The target is a GINS subunit domain-containing protein from Archaea. GINS proteins form part of the machinery that replicates DNA.

Target sequence: MLNSTDLSKVHNTGFELEDVKVTFLHDIKINVAGVDVEGKQGEILNIPRWVANVLEYEKHVNIEDTDMVVELKQATVKENVQGEFELATLEPHFYVRLLSYMKKLPKDDYDKVESMLNSLVRKRQGKIIHLADSSKLTADLSQKLTLEERSFYEKIYNTSIDFKKQILGDKK

The site runs from the target's N-terminal helical region, across a largely hydrophobic patch, to the edge of a β-strand. A 63-residue minibinder covers it with two helices and a short strand.

Starting binder: SMKYTRVDGPMVIPELEEFLQEEYEKKLDFLREQKQKYIDQGIYNSFFYYYTSKIDKNLYPNQ

Backbone model:
């Protein structure tokens, strides 16, 4: 089984392969990994995040960051108003994107956002455990979960089913 | 920071392209390694299939 550090790296790498919106600071053209990146000064385009990160460091683009504190607050409110067995929808990379955003925060802001994140995670974890103890992950429910949560759900479900088989035997 | 050298068209920075290609290969090597760890441990869940499809797409880009 992958340890938690390796799993976090896999999620981060998957996130870096997704596109992100950037504003070009100069006219540039590059070809990398079979992907042509061409933008004019002031143009807004979607490019792979790992490319955007390098170009931003070299001051060729500005990454158009979402206000993740607002998104976190909205997600927390939605999660709290949903019933005990109903999950609000989070995009697949929500946690990786939020954690990336948090690395840029001053310590006081970091601690406040971390506290809100912990609250959201605890709430969703409880709901996931409850749903997964007897129900296989459906496509509809999967669309409400982040990638980390989908893996967690399936782990809980499989553990629960294995326990049931241990007590009741190998029948369906 | 790298300097621009072309005035009459979009900037092309060969050193940046080379760096980016090397970083891409490092990401692919890492993902291949993780894919193999999942296979060796017999882990075939929806998370595994989602991420390996991303890996395969990048290894075999519409080929």
């Amino acid at each position: 089984m992958l340890n938690s550090t390796d799993l976090s790296k896999v999620h981060n790498t998957g996130f870096e392969l997704e596109d992100v919106k950037v504003t070009f600071l100069h006219d540039i053209k590059i070809n990398v990994a079979g992907v042509d990146v061409e933008g004019k000064q002031g143009e807004i385009l979607n490019i792979p995040r790992w490319v955007a990160n390098v170009l931003e460091y070299e001051k060729h683009v500005n990454i158009e960051d979402t206000d993740m504190v607002v998104e976190l607050k909205q997600a927390t409110v939605k999660e709290n108003v949903q019933g005990e067995f109903e999950l609000a929808t989070l995009e697949p990379h929500f946690y990786v994107r939020l954690l990336s955003y948090m690395k840029k925060l001053p310590k006081d802001d970091y601690d406040k956002v971390e506290s809100m994140l912990n609250s959201l995670v605890r709430k969703r974890q409880g709901k996931i455990i409850h749903l997964a103890d007897s129900s296989k992950l459906t496509a509809d429910l999967s669309q409400k979960l982040t990638l980390e949560e989908r893996s967690f759900y399936e782990k809980i479900y499989n553990t629960s089913i294995d326990f049931k088989k241990q007590i009741l035997g190998d029948k369906k | 920071s790298m300097k621009y050298t072309r005035v009459d068209g979009p900037m092309v920075i060969p050193e940046l392209e080379e760096f980016l290609q090397e970083e891409y290969e490092k990401k692919l090597d890492f993902l291949r390694e993780q894919k193999q760890k999942y296979i060796d441990q017999g882990i075939y869940n929806s998370f595994f299939y989602y991420y390996t499809s991303k890996i395969d797409k990048n290894l075999y880009p519409n080929q």

All structures and binding effects here are computed predictions, and none is an experimental finding. Each mutant is compared with the reference, meaning the best design so far, and substitutions are always in the binder.

## Mutant 1: E17Y

E17, in the binder's first helix, rests against target I30 and hydrogen-bonds to the backbone of N31. Does binding get better or worse with E17Y?

Prediction: Worse, most likely.

The mutant cannot be placed reliably on the target. A bulky tyrosine may be unable to reproduce glutamate's hydrogen bond to the strand.

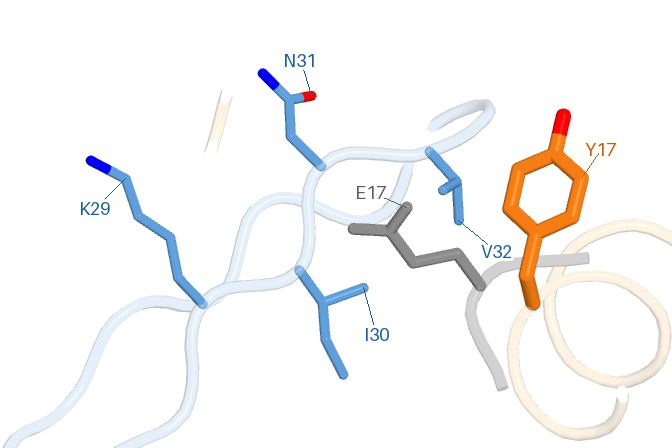
E17Y beside target K29, I30, N31 and V32, with the old side chain gray, the new one orange and target residues blue. Each close-up shows one of several predicted models, with close polar atoms joined by dashes; some don't hold up in repeat predictions, and the text doesn't count them.

## Mutant 2: F19M + L20S

In the same helix, F19 touches target V54, while binder L20 nestles among target V32, W50, V51 and V54. Would F19M + L20S make the binder better?

Prediction: Probably not; it looks worse.

No dependable complex emerges. Putting a small, polar serine in a hydrophobic patch is a plausible cause, but losing the phenylalanine ring could also matter.

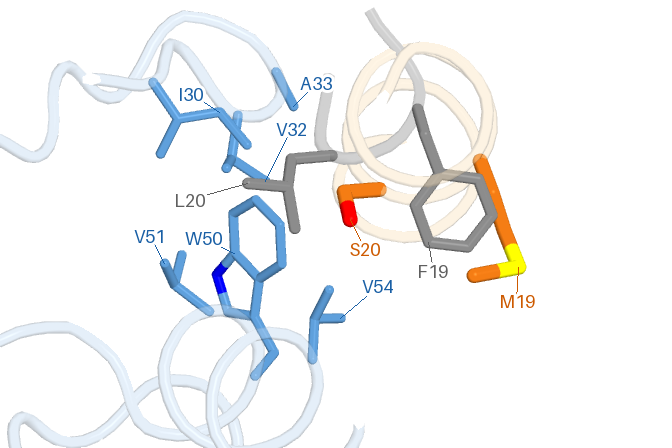
F19M + L20S with target I30, V32, A33, W50, V51 and V54.

## Mutant 3: L20S + Y24S

One turn beyond L20 and its hydrophobic patch, binder Y24 lies against target A33 and W50. How would affinity compare with L20S + Y24S in place?

Prediction: Lower affinity than the reference.

Again the binding mode is uncertain. Both serines remove nonpolar surface near target W50. The recurrence of L20S casts suspicion on it, although neither mutant isolates its effect.

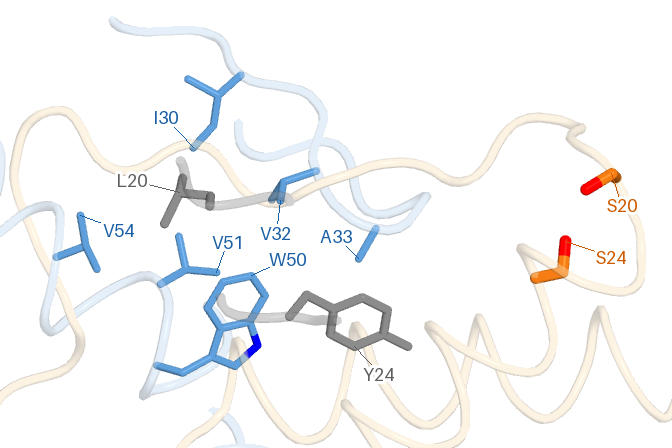
L20S + Y24S laid onto the reference pose, near target V32, A33, W50 and V54.

## Mutant 4: F47H

F47, in the binder's second helix, contacts target L7, V10, H11 and L147. Is F47H at least as good as the reference?

Prediction: Yes, it roughly matches it.

Histidine keeps target L147 and hydrogen-bonds to S151, perhaps offsetting the lost packing. Ties are not carried forward, so the reference stays.

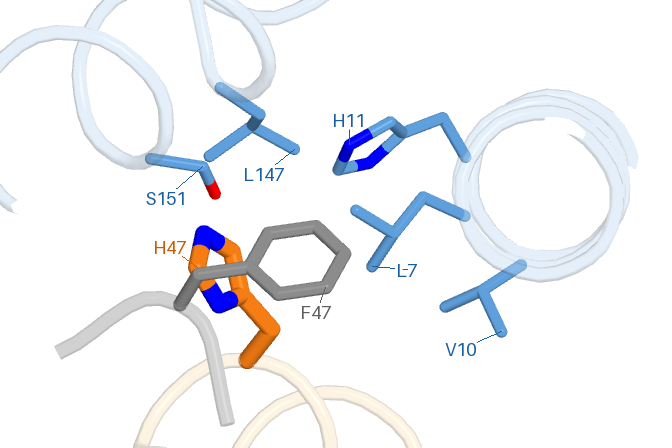
F47H among target L7, V10, H11, L147 and S151.

## Mutant 5: L16S

L16, in the binder's first helix, only grazes target V54, L55 and H60. Is binding better or worse with L16S?

Prediction: Worse, most likely.

The mutant finds no convincing position on the target. Such light contacts hardly explain this; leucine may support the binder's own fold.

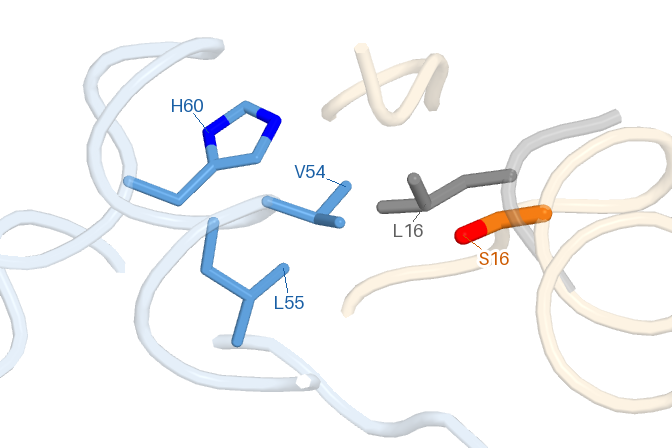
L16S laid onto the reference pose, with target V54, L55 and H60.

## Mutant 6: S1R

S1, at the binder's N-terminus, just brushes target E58. Would S1R improve the binder?

Prediction: Probably not; it looks unchanged.

Arginine forms no lasting contact with the target. A chain end may be too mobile to hold a salt bridge.

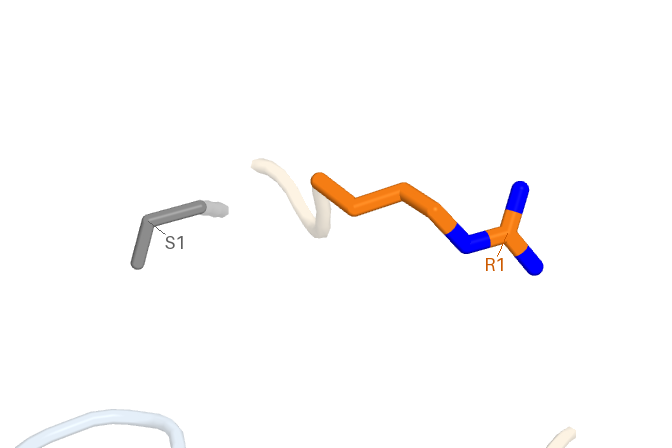
S1R, with the old binder laid onto the new pose and no target residue close enough to draw.

## Mutant 7: M11L

M11, in the binder's strand, makes backbone hydrogen bonds with target D27 and K29 and touches H60. Imagine changing only this residue, with M11L. How would affinity compare?

Prediction: Comparable affinity, roughly unchanged.

Leucine touches target H26 instead of H60. The backbone pairing survives, which probably explains the tolerance.

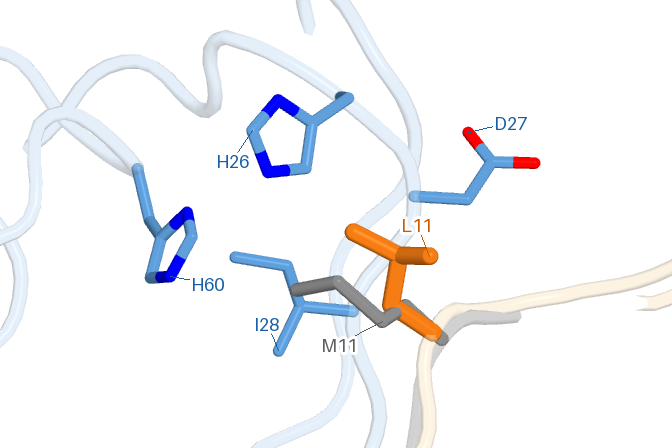
M11L with target H26, D27, I28 and H60.

## Mutant 8: Q34F

Q34, in the binder's first helix, leans on target L2 and V10. If the reference sets the bar, does Q34F reach it?

Prediction: Yes, it comes out about level.

The ring adds contact with target L7, but binder Q41 loses its hydrogen bond to target M1, and binder Y51 leaves target G14. Gains and losses may cancel.

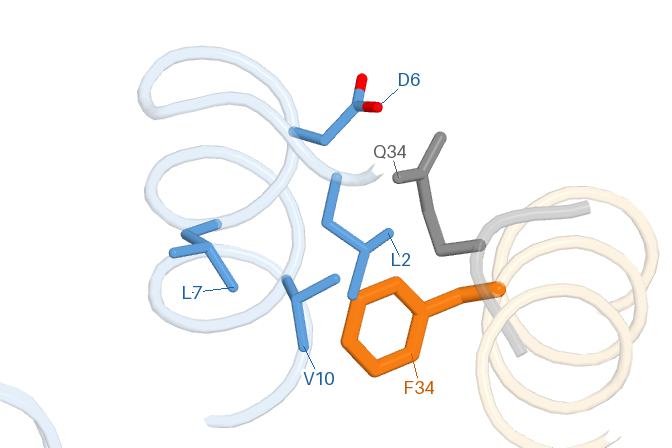
Q34F beside target L2, D6, L7 and V10.

## Mutant 9: P10F

P10, in the binder's strand, sits against target D27, I28 and K29. Does binding to the target get worse or better with P10F?

Prediction: Better, most likely, and by a wide margin.

Phenylalanine keeps those contacts and reaches target E38 and K40, probably covering the nonpolar stems of their side chains. Removing proline may also allow a more regular strand. P10F is carried forward into the new reference.

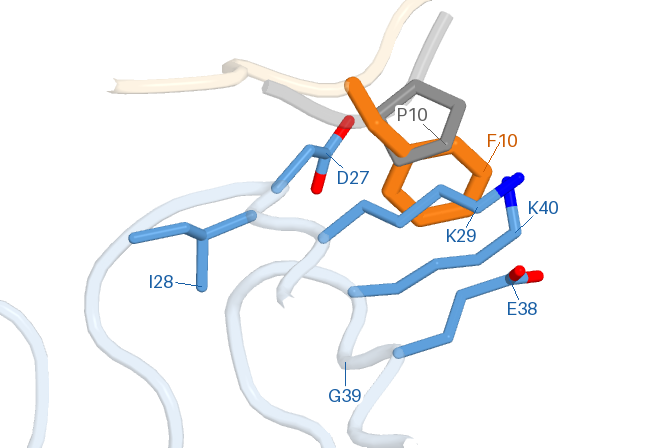
P10F with target D27, I28, K29, E38, G39 and K40.

## Mutant 10: F47D

In this reference, binder F47 touches target V10 and H11. Would F47D make a better binder?

Prediction: Probably not; it looks much the same.

Aspartate hydrogen-bonds to target H11, while binder N45 and S46 lose hydrogen bonds to target E154. The aromatic ring seems dispensable.

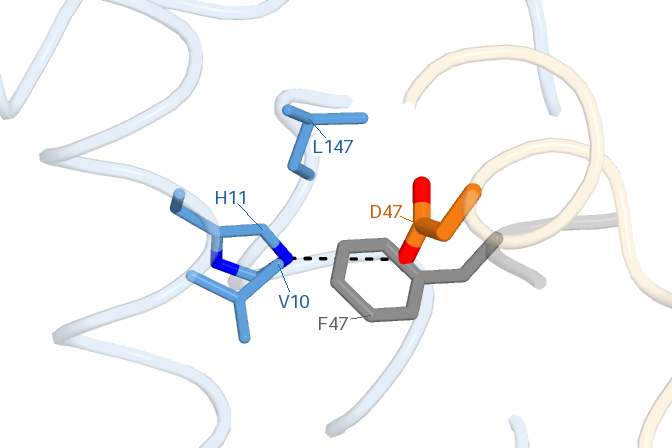
F47D near target V10, H11 and L147.

## Mutant 11: F47D + N58L

Binder F47 still meets target V10 and H11, and farther along the second helix N58 touches target L17. How would the affinity of F47D + N58L compare?

Prediction: Higher affinity than the reference.

Binder L58 stays against target L17. Binder D47 touches target L7 and hydrogen-bonds to S151, while binder Y50 gains target V10, H11 and a hydrogen bond to H93. Since F47D alone made little difference, the gain likely depends on leucine being a better hydrophobic partner, possibly in cooperation with the aspartate. Both substitutions are kept.

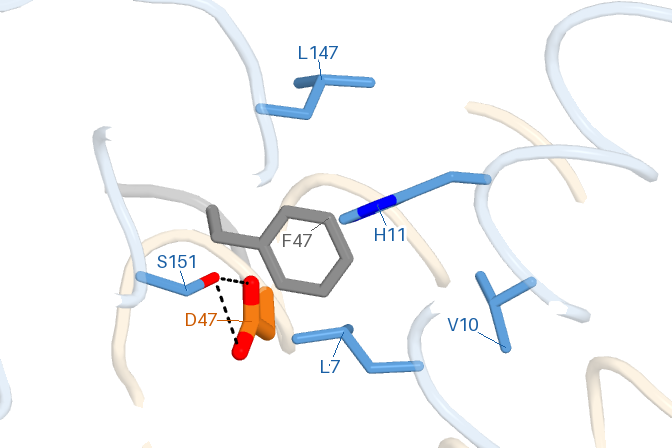
The F47D substitution with target L7, V10, H11, L147 and S151.

## Mutant 12: L58F

Binder L58 now rests on target L17. Is L58F at least as good as the reference?

Prediction: No, it falls short.

Phenylalanine still reaches L17, but binder D47, Y50 and K54 lose their respective contacts with target L7, H11 and G14. The larger ring may nudge the helix out of position.

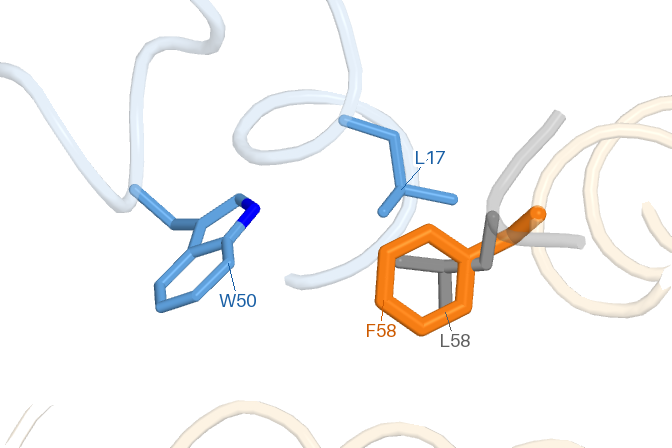
L58F beside target L17 and W50.

## Mutant 13: Y51I

Y51, in the middle of the binder's second helix, contacts target L7 and V10. Does binding get better or worse with Y51I?

Prediction: Better, most likely.

Isoleucine retains only V10, but binder Q34 gains target L2 and binder Y38 gains target M1. A more compact side chain may let the first helix settle against the target's N-terminus. Y51I joins the reference.

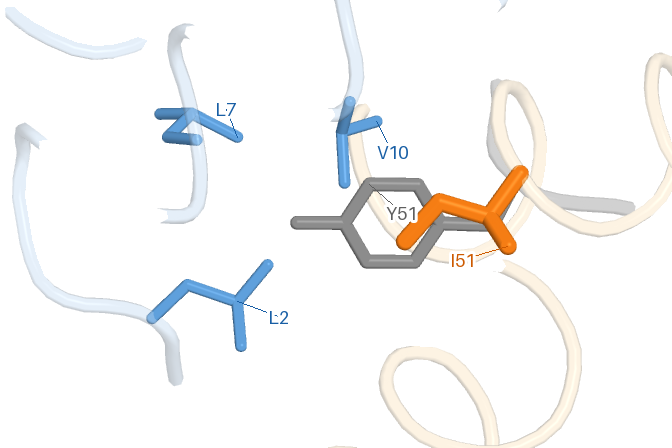
Y51I with target L2, L7 and V10.

## Mutant 14: K54L

K54, one turn along that second helix, lies across target G14 and L17. Would K54L improve the binder?

Prediction: Probably not; it looks unchanged.

Leucine keeps both contacts, suggesting that lysine's carbon chain already does the job. Binder K57 gains a salt bridge with target E18, while some packing is lost elsewhere.

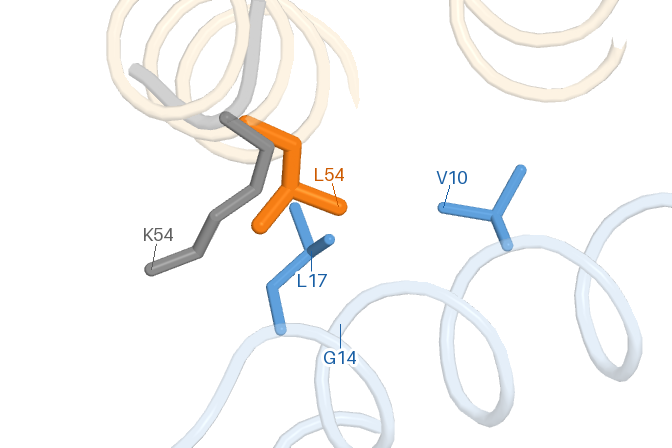
K54L near target V10, G14 and L17.

## Mutant 15: K27R

K27, in the binder's first helix, touches target T13 and W50 and forms a salt bridge with E16. With K27R as the only difference, how would affinity compare?

Prediction: Comparable to the reference.

Arginine preserves all these interactions, so either long, positive side chain appears to serve.

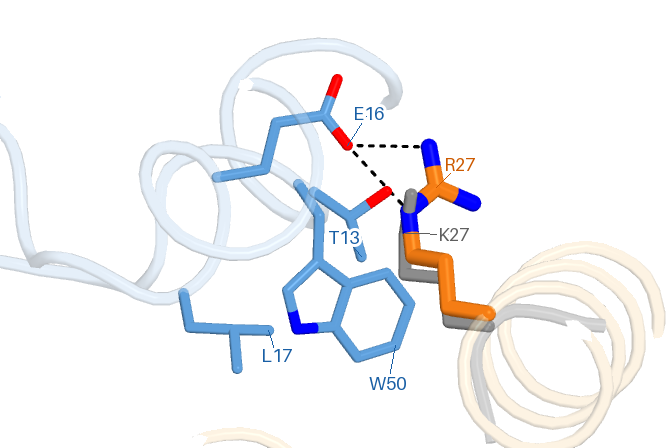
K27R among target T13, E16, L17 and W50.

## Mutant 16: I43V

I43, in the loop between the binder's helices, touches target M1. Does I43V measure up to the reference?

Prediction: Yes, it is about equal.

Valine still reaches M1, so isoleucine's extra carbon probably contributes little.

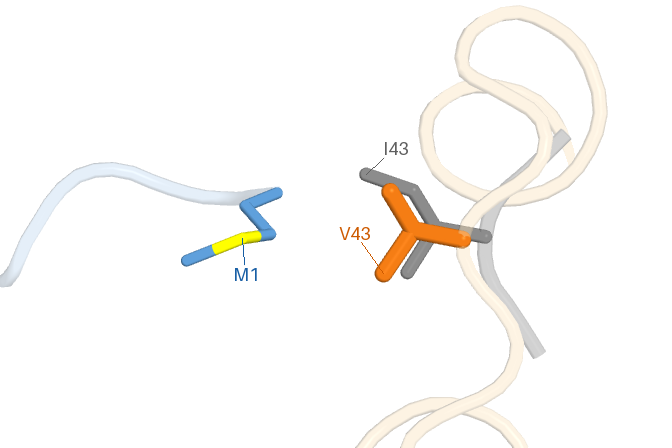
I43V beside target M1.

## Mutant 17: F10Y

Binder F10 spans target D27 to K29 and E38 to K40. Is binding better or worse with F10Y?

Prediction: Most likely neither.

Tyrosine keeps most of the packing and hydrogen-bonds to target E38 and K40. Those bonds may merely replace bonds to water, leaving the ring as the main contributor.

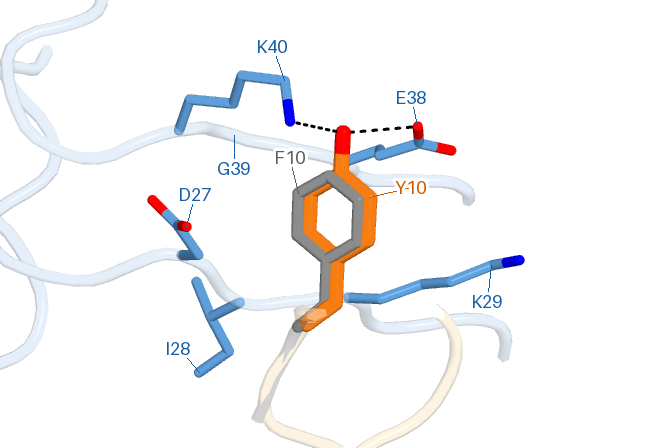
F10Y with target D27, I28, K29, E38, G39 and K40.

## Mutant 18: K54E

Binder K54 still rests on target G14 and L17. Would reversing its charge with K54E make the binder better?

Prediction: Probably not; it looks about the same.

Glutamate touches the same pair. With lysine, leucine and glutamate all comparable, charge seems unimportant here.

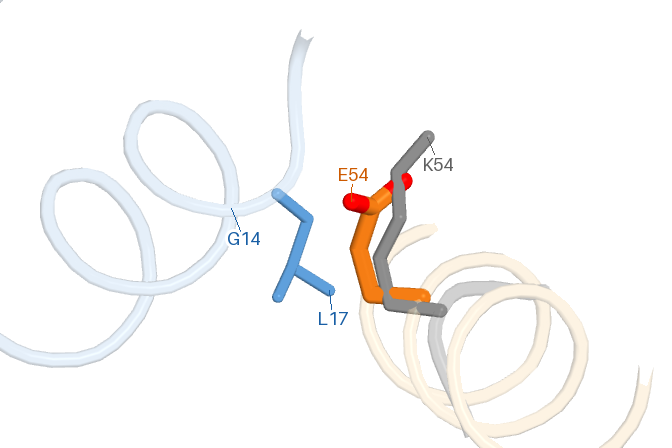
K54E beside target G14 and L17.

## Mutant 19: M2H + L20I

M2, near the binder's N-terminus, skims target E58, while binder L20 sits among target I30, V32, W50 and V54. How would affinity compare for M2H + L20I?

Prediction: Roughly unchanged.

Histidine remains at the fringe. Isoleucine loses target V54 but keeps the rest, and binder L16 takes over from binder E17 against target I30. The patch apparently accepts another hydrophobic residue of similar size.

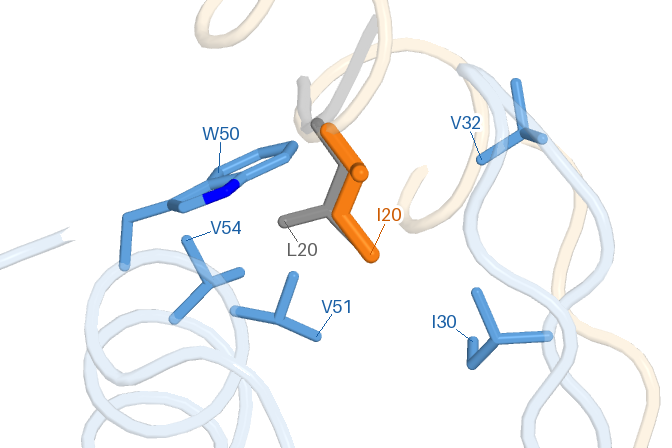
The L20I substitution with target I30, V32, W50, V51 and V54.

## The best design

The top-ranked design carries P10F + F47D + Y51I + N58L. It is predicted to bind far better than the starting binder, and its interface is modelled with confidence.

Final binder: SMKYTRVDGFMVIPELEEFLQEEYEKKLDFLREQKQKYIDQGIYNSDFYYITSKIDKLLYPNQ

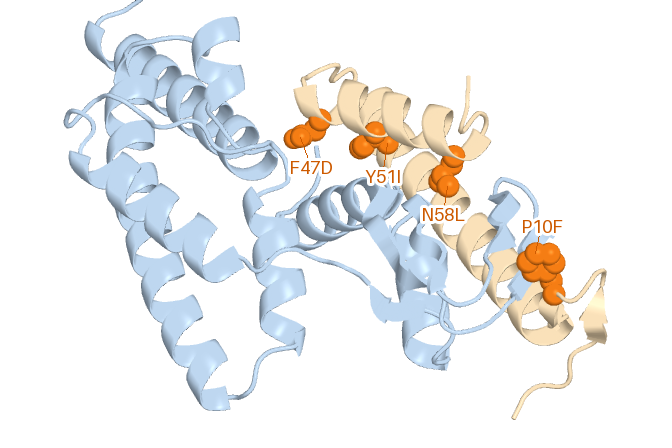
The final complex, with the target pale blue, the binder pale orange and side chains that differ from the start as orange spheres.

## What this target wants

At the target's strand edge, the predictions favor an aromatic ring at binder position 10, either phenylalanine or tyrosine, reaching across to target E38 and K40. Binder position 11 supplies backbone pairing with methionine or leucine alike.

Along the binder's first helix, they favor keeping leucine at 16, the hydrogen-bonding glutamate at 17, and leucine or isoleucine at 20. The rings at 19 and 24 are prudent to retain, though neither was changed alone. A long, positive side chain at 27 suits target E16 and W50.

On the second helix, medium-sized aliphatic residues fare best: isoleucine at 51 against target V10, and leucine at 58 against target L17, modelled alongside aspartate at 47. Binder positions 1, 34, 43, 47 and 54 tolerate the alternatives tried.

The predictions argue against proline at binder position 10, tyrosine at 17, serines in the hydrophobic face of the first helix, and bulky rings at 51 or 58.